Designing a minibinder against an Equus immunoglobulin V-set domain-containing protein

Target, the Equus immunoglobulin V-set domain-containing protein: MQSLSAPAHRGYVPWKGLLLISRSLPSGPNAAEGQNVILVVQNLPRNLLGYNWFKGDRPSPKTEIAHYDIDRKTLIPGLAFTGRETICPYGSLLLANVTMEYAGNYTVFVIKRRLQYEVAIAQLHVHKPVPKPSTGIVKRRKHSRYIT

Starting binder: QESFKEILKDLIEIAKVIIEAMKEFGMEFTEEEIKEWIEWLKNYLKYKFPDNPDFKKFLKSLE

Backbone model:
Amino acid sequence: MQSLSAPAHRGYVPWKGLLLISRSLPSGPNAAEGQNVILVVQNLPRNLLGYNWFKGDRPSPKTEIAHYDIDRKTLIPGLAFTGRETICPYGSLLLANVTMEYAGNYTVFVIKRRLQYEVAIAQLHVHKPVPKPSTGIVKRRKHSRYIT
Amino acid sequence: QESFKEILKDLIEIAKVIIEAMKEFGMEFTEEEIKEWIEWLKNYLKYKFPDNPDFKKFLKSLE
Repeated sequence: MQSLSAPAHRGYVPWKGLLLISRSLPSGPNAAEGQNVILVVQNLPRNLLGYNWFKGDRPSPKTEIAHYDIDRKTLIPGLAFTGRETICPYGSLLLANVTMEYAGNYTVFVIKRRLQYEVAIAQLHVHKPVPKPSTGIVKRRKHSRYIT
Repeated sequence: QESFKEILKDLIEIAKVIIEAMKEFGMEFTEEEIKEWIEWLKNYLKYKFPDNPDFKKFLKSLE
């Protein structure tokens, strides 16, 4: 299996300053099932034609979530589109109410004119929700590793 | 129909960019994947121009 995340280095830079950061909403960088996630695009170049988002690290028509046409302000669903995805105007991908199936790699192509592009890959981790406390004792250590 | 031609040109450019990027990263690119990108063009155009006469003409040109 060949992929953009494979370390088959050939002297090419796999991205040109494009940076992806996954952030769950509202609860920070980890995603539990049912949460919203945004894959944030940073260092976006100018003079863009559009964005193509793919599930996984091998872009193909079968794995395309959506294309966003910047000039026409139109999102066009791809074959992997589930209805829970939105491409924001600045290229970030919003994933609503994620499930465990949403875990894994995501690839974005930022398409520029004259066959130019930038590409980046991010990995999304999705966890089962923490079990609800029962009437039994499930104590959290509130003086956890972040406060004291 | 100018809109159709402009969008078709843009879609071809996008597919070429992605294909060339995959080749630049050393990925093997099969003839079946070329057919998949043609279907991608058709699906995008169907979504955007489902009853457009230029789209139907385009489909005939691929036969």

All structures and effects described here are computed by structure prediction rather than measured.

1. The first candidate, I7V/E24D, is predicted to boost binding over the starting design. Both replacements lie in the binder's first helix and shorten a side chain while keeping its role: Val7 still rests against target Arg72, and Asp24 still hydrogen-bonds to target Tyr117. Elsewhere, binder Glu13 gains a hydrogen bond to the target backbone at Leu115, binder Ile18 reaches target Ile111, and binder Tyr44 bonds to target Asp69. The benefit may come from a better overall fit, though neither replacement can be credited alone. This candidate becomes the parent.

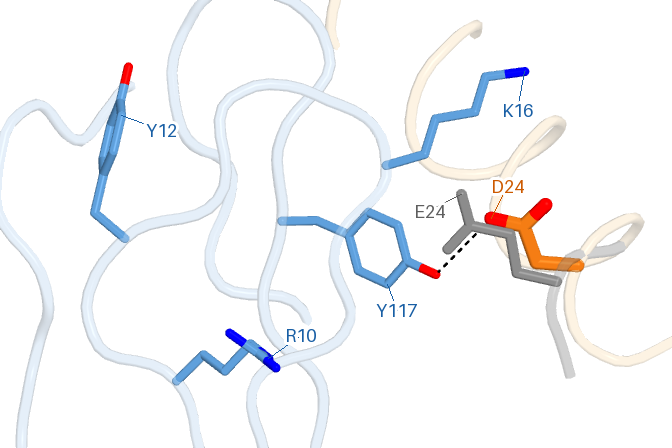
E24D with target Arg10, Tyr12, Lys16 and Tyr117, showing the old side chain in gray, the new one in orange and target residues in blue. The close-ups each come from a single predicted structure, whose polar contacts are dashed; the text goes by what most predictions agree on, which may be fewer bonds.

2. With E2Y/D10E, predicted affinity falls sharply. In the parent, Glu2 in the opening loop and Asp10 in the first helix both form salt bridges with target Arg72. Tyrosine removes one negative charge and glutamate moves the other farther from the backbone, so either might upset the pairing. The candidate cannot be placed reliably on the target, which leaves the cause open.

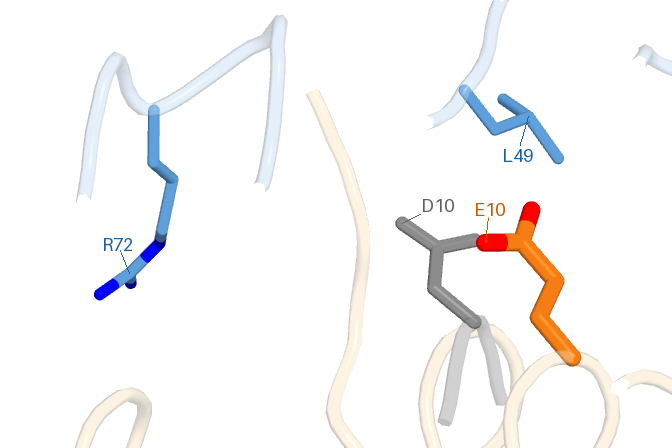
D10E with target Leu49 and Arg72.

3. E2Q/E36P comes out behind the parent in the prediction. Binder Gln2 trades the salt bridge to target Arg72 for a hydrogen bond. In the second helix, binder Glu36 lies against target Pro61 and pairs with target Lys62, whereas proline keeps only an uncharged contact with that lysine. The binder also shifts on the target. Proline lacks the backbone hydrogen that helps hold a helix together, so distortion is a plausible contributor.

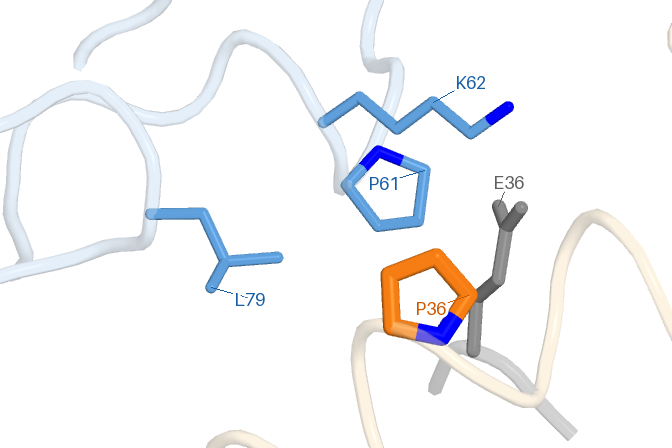
E36P with target Pro61, Lys62 and Leu79.

4. I14L/E36Y is predicted to diminish binding greatly. The parent's Ile14, in the first helix, fits against target His67 and Ile111; leucine is equally hydrophobic but branches differently. At binder position 36, a bulky ring replaces the acid paired with target Lys62. Either shape might fit poorly, but with no dependable model of this complex, contacts cannot tell us which.

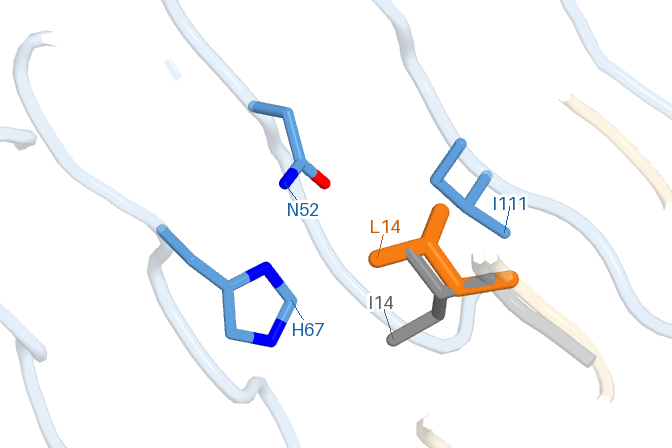
I14L laid onto the parent's pose, with target Asn52, His67 and Ile111.

5. For F25M/Y44K, predicted affinity rises sharply. In the first helix, binder Phe25 contacts target Leu4, Tyr117 and Val119, while methionine only grazes target Phe109. In the second, binder Tyr44 lies against target His67 and Ile76 and hydrogen-bonds to Asp69. Lysine keeps the Ile76 contact, forms a salt bridge with target Glu64, and hydrogen-bonds to the target backbone at Ile76 and Pro77. Its hydrocarbon stem suits a nonpolar neighbor, and its charged tip suits an acid and backbone carbonyls. This network probably explains the gain, although the replacements are not tested separately. Both are carried into the new parent.

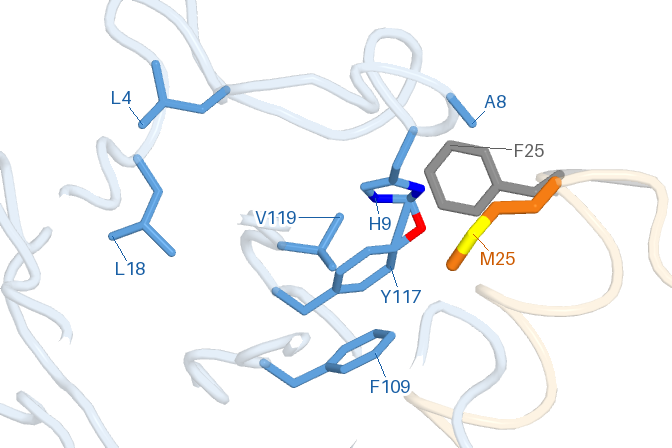
F25M with target residues including Leu4, Phe109, Tyr117 and Val119.

6. D10Q/L11H lands far behind the new parent in the prediction. Binder Asp10, despite sitting near the like-charged target Asp69, forms salt bridges with target Arg72 and Arg113. Neutral glutamine retains only a hydrogen bond to Arg72. Binder position 11 makes little target contact as either leucine or histidine. Lost charge pairing is a likely cost, but the more polar histidine could also unsettle the binder's own core.

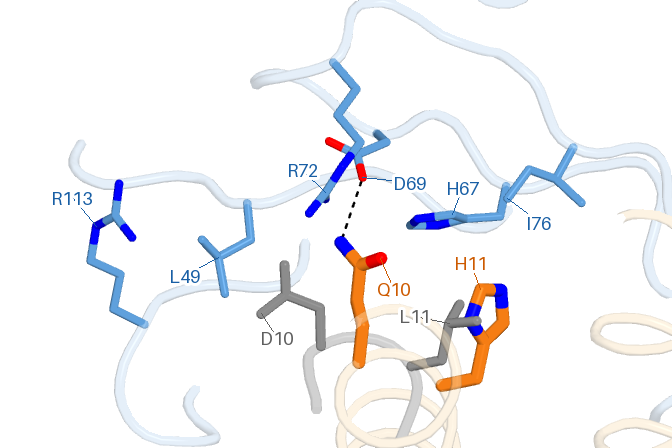
D10Q/L11H with target residues including His67, Asp69, Arg72, Ile76 and Arg113.

7. V17G/E33D leaves predicted affinity about the same, and the parent stays. Val17, in the binder's first helix, nestles among target Ile111, Leu115 and Tyr117; glycine merely skims the last two. In the second helix, binder Asp33 preserves the salt bridge that glutamate makes with target Arg58. New contacts, from binder Glu13 to target Arg113 and binder Ile14 to target His67, may offset the missing valine.

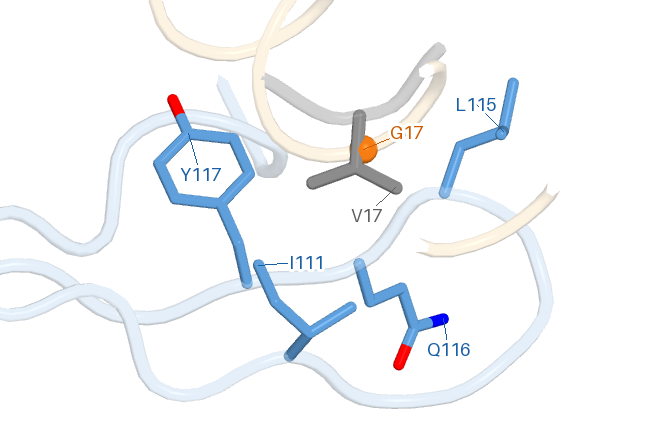
V17G with target Ile111, Leu115, Gln116 and Tyr117.

8. V17Y/M22Q is predicted to diminish binding substantially. Binder Tyr17 keeps valine's contacts with target Ile111 and Leu115 and adds hydrogen bonds to the target backbone, but loses target Tyr117. Farther along the helix, binder Gln22 exchanges methionine's packing against target Pro59 for a bond to its backbone. Binder Val7 also loses touch with target Arg72. Since glycine is tolerated at position 17, the large ring may be displacing the helix, though glutamine could share the blame. New hydrogen bonds do not guarantee a better design.

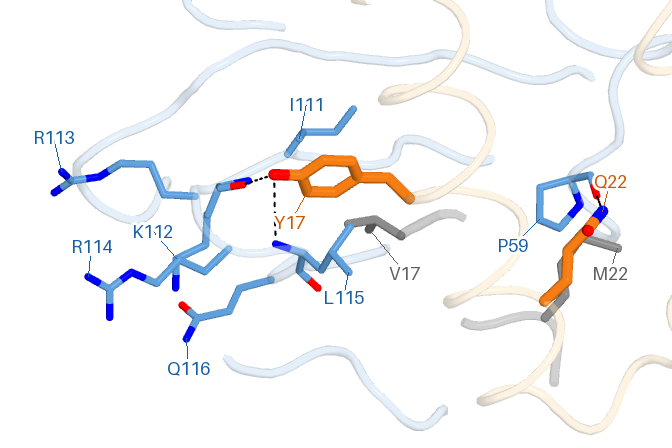
V17Y/M22Q with target Pro59 and the stretch from Ile111 to Gln116.

9. Predicted affinity falls steeply with V7I/K44L. Binder position 7 regains its original isoleucine and still touches target Arg72. Binder Leu44 sits against target His67 and Ile76, but its side chain can make neither lysine's salt bridge to target Glu64 nor its hydrogen bonds to the target backbone. Together with the earlier tyrosine, this suggests that packing alone serves the site less well, although the change at position 7 may contribute.

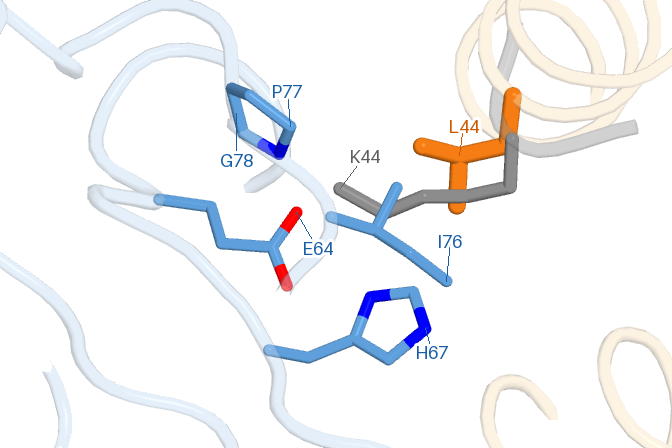
K44L with target Glu64, His67, Ile76, Pro77 and Gly78.

10. E13K/A21K comes out level with the parent in the prediction and is not kept. Both sites are in the first helix. Binder Glu13 touches target Leu49 and hydrogen-bonds to the target backbone at Arg114 and Leu115, while lysine simply leans on Leu115. Binder Lys21 keeps alanine's contacts with target Phe109 and Tyr117 and adds Val119. Either the lost bonds matter little or the added packing compensates.

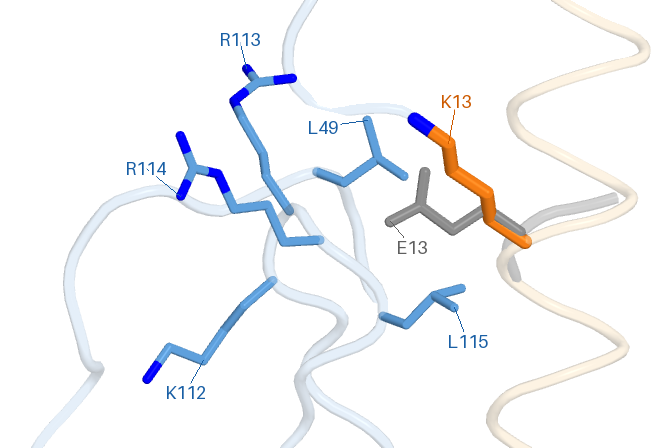
E13K with target Leu49 and Lys112 through Leu115.

11. E28T/W37N brings a large fall in predicted affinity. In the loop between the helices, binder Glu28 bonds through its backbone to target Arg58, which threonine hardly reaches. In the second helix, binder Trp37 spreads its rings across target Phe54, Ser60 and Pro61, whereas the small, polar asparagine only brushes Pro61. Losing that broad, largely nonpolar contact seems the likelier cause.

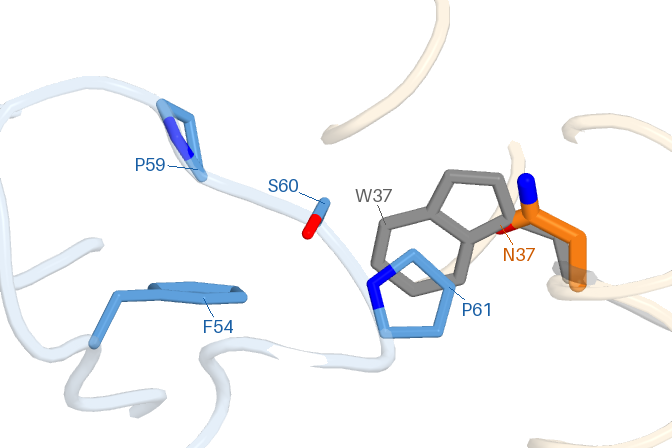
W37N with target Phe54, Pro59, Ser60 and Pro61.

12. W37Y/K44V comes out far behind in the prediction. No trustworthy bound arrangement emerges, so we can reason only from the parent. At binder position 37, tyrosine stays aromatic but offers less surface to target Phe54 and Pro61. At position 44, valine is short, uncharged and less suited to a helix, and it cannot pair with target Glu64. Both changes may hurt.

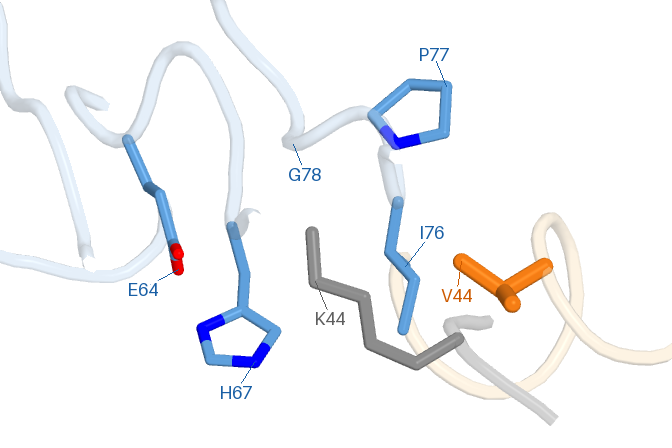
K44V with target Glu64, His67, Ile76, Pro77 and Gly78.

13. W37Y/K44D is predicted to diminish binding severely. Again the binder's placement is too uncertain to read contacts from. In the parent's pose, binder Asp44 would bring a negative charge toward target Glu64 and nearby backbone carbonyls, plausibly turning attraction into repulsion. Because this candidate and the previous one share W37Y, neither isolates the cost of losing lysine.

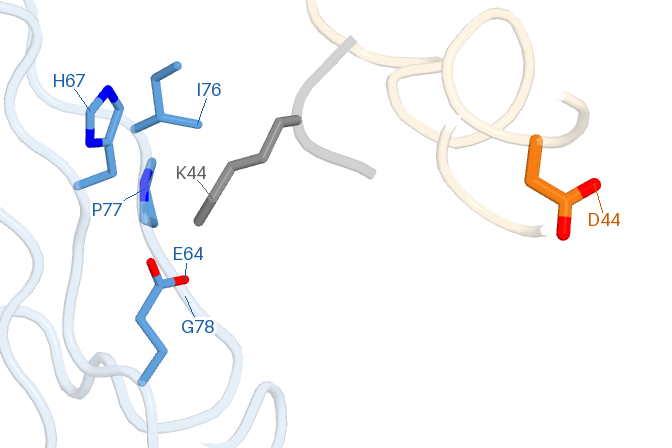
K44D laid onto the parent's pose, with target Glu64, His67, Ile76, Pro77 and Gly78.

14. With E13D/A21S, predicted affinity holds roughly steady, and the parent is retained. The shorter binder Asp13 touches target Leu115 but gives up glutamate's hydrogen bonds to the target backbone. Binder Ser21 contacts target Phe109 and Tyr117 just as alanine does. With no added packing at position 21 this time, the bonds from Glu13 look dispensable.

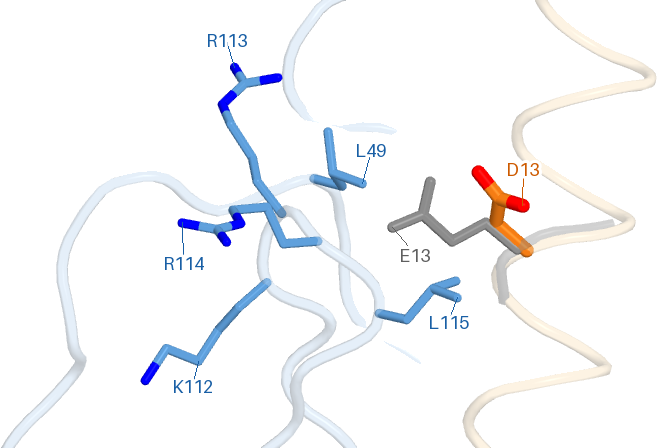
E13D with target Leu49 and Lys112 through Leu115.

15. E13I/I19V makes no appreciable difference to predicted binding and is not carried forward. Binder Ile13 has only glancing contact with target Leu49 and Leu115, and its side chain cannot hydrogen-bond. Binder position 19, also in the first helix, has no persistent target contact before or after. Position 13 has now accepted acidic, basic and nonpolar residues, which suggests that it contributes little despite its contacts in the parent.

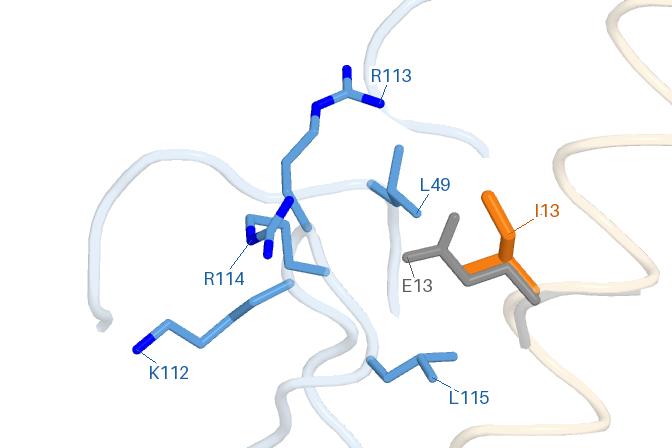
E13I with target Leu49 and Lys112 through Leu115.

16. The prediction puts M22Y/E36V on a par with the parent, which stays. Binder Tyr22 keeps methionine's contact with target Pro59 and adds a hydrogen bond to its backbone. Binder Val36 still meets target Pro61 but loses the salt bridge to target Lys62, and the bridge from binder Glu33 to target Arg58 also disappears. These pairs may be worth little, as is common where water competes for charges, or the tyrosine may make up for them.

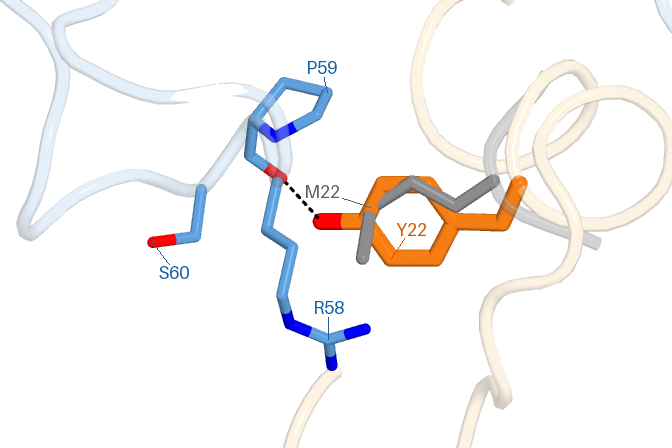
M22Y with target Arg58, Pro59 and Ser60.

17. E6Y/E33K leaves predicted binding essentially unchanged, and neither replacement is adopted. In the first helix, binder Glu6 forms a salt bridge with target Arg72, which tyrosine scarcely contacts. Reversing the charge at binder position 33 removes its bridge to target Arg58 and leaves it without a stable partner. No new contact appears in compensation, so both bridges seem to be minor contributors.

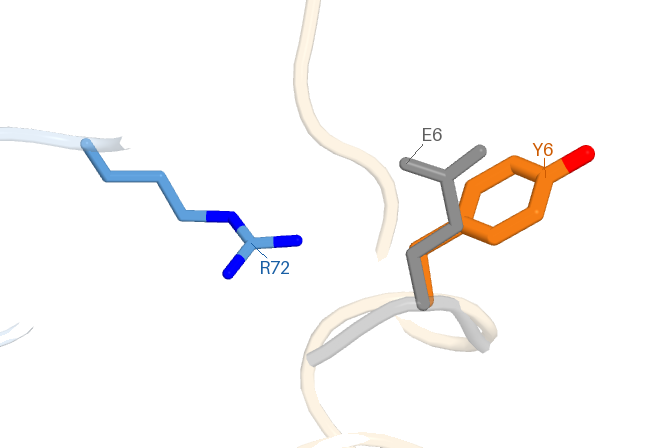
E6Y with target Arg72.

The best design overall is candidate 5, which carries I7V/E24D/F25M/Y44K. It comes out far ahead of the starting binder in the prediction, and its interface is modelled with confidence.

Final binder: QESFKEVLKDLIEIAKVIIEAMKDMGMEFTEEEIKEWIEWLKNKLKYKFPDNPDFKKFLKSLE

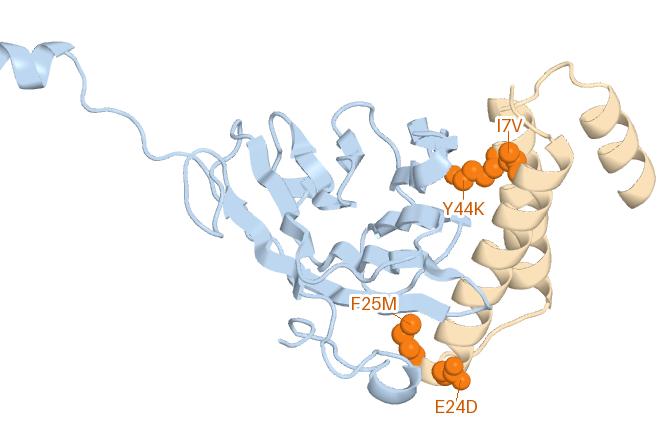
The whole final complex, with the target in pale blue, the binder in pale orange and the side chains that differ from the start as orange spheres.

What does this target want from a binder? Since the replacements come in pairs, the role of each position remains an inference, but the predictions point to three main anchors. They favor lysine at binder position 44, long and positive enough to engage target Glu64 and the backbone at Ile76 and Pro77. They favor tryptophan at 37, covering target Phe54, Ser60 and Pro61. And they favor aspartate at 10, paired with target Arg72 and Arg113. Between these anchors, binder Ile14, Val17 and Ile18 present a nonpolar face to target Phe54, Phe109, Ile111 and Leu115.

The predictions leave room for variety at binder positions 6, 13, 19, 21 and 33, and they tolerate glycine at 17 and the pairing of tyrosine at 22 with valine at 36. They disfavor candidates with a nonpolar or acidic residue at 44, a smaller side chain at 37, a bulky ring at 17, or proline within the second helix at 36. Even the conservative D10E and I14L appear in candidates that fall far behind, so the predictions favor preserving shape as well as chemistry at those sites.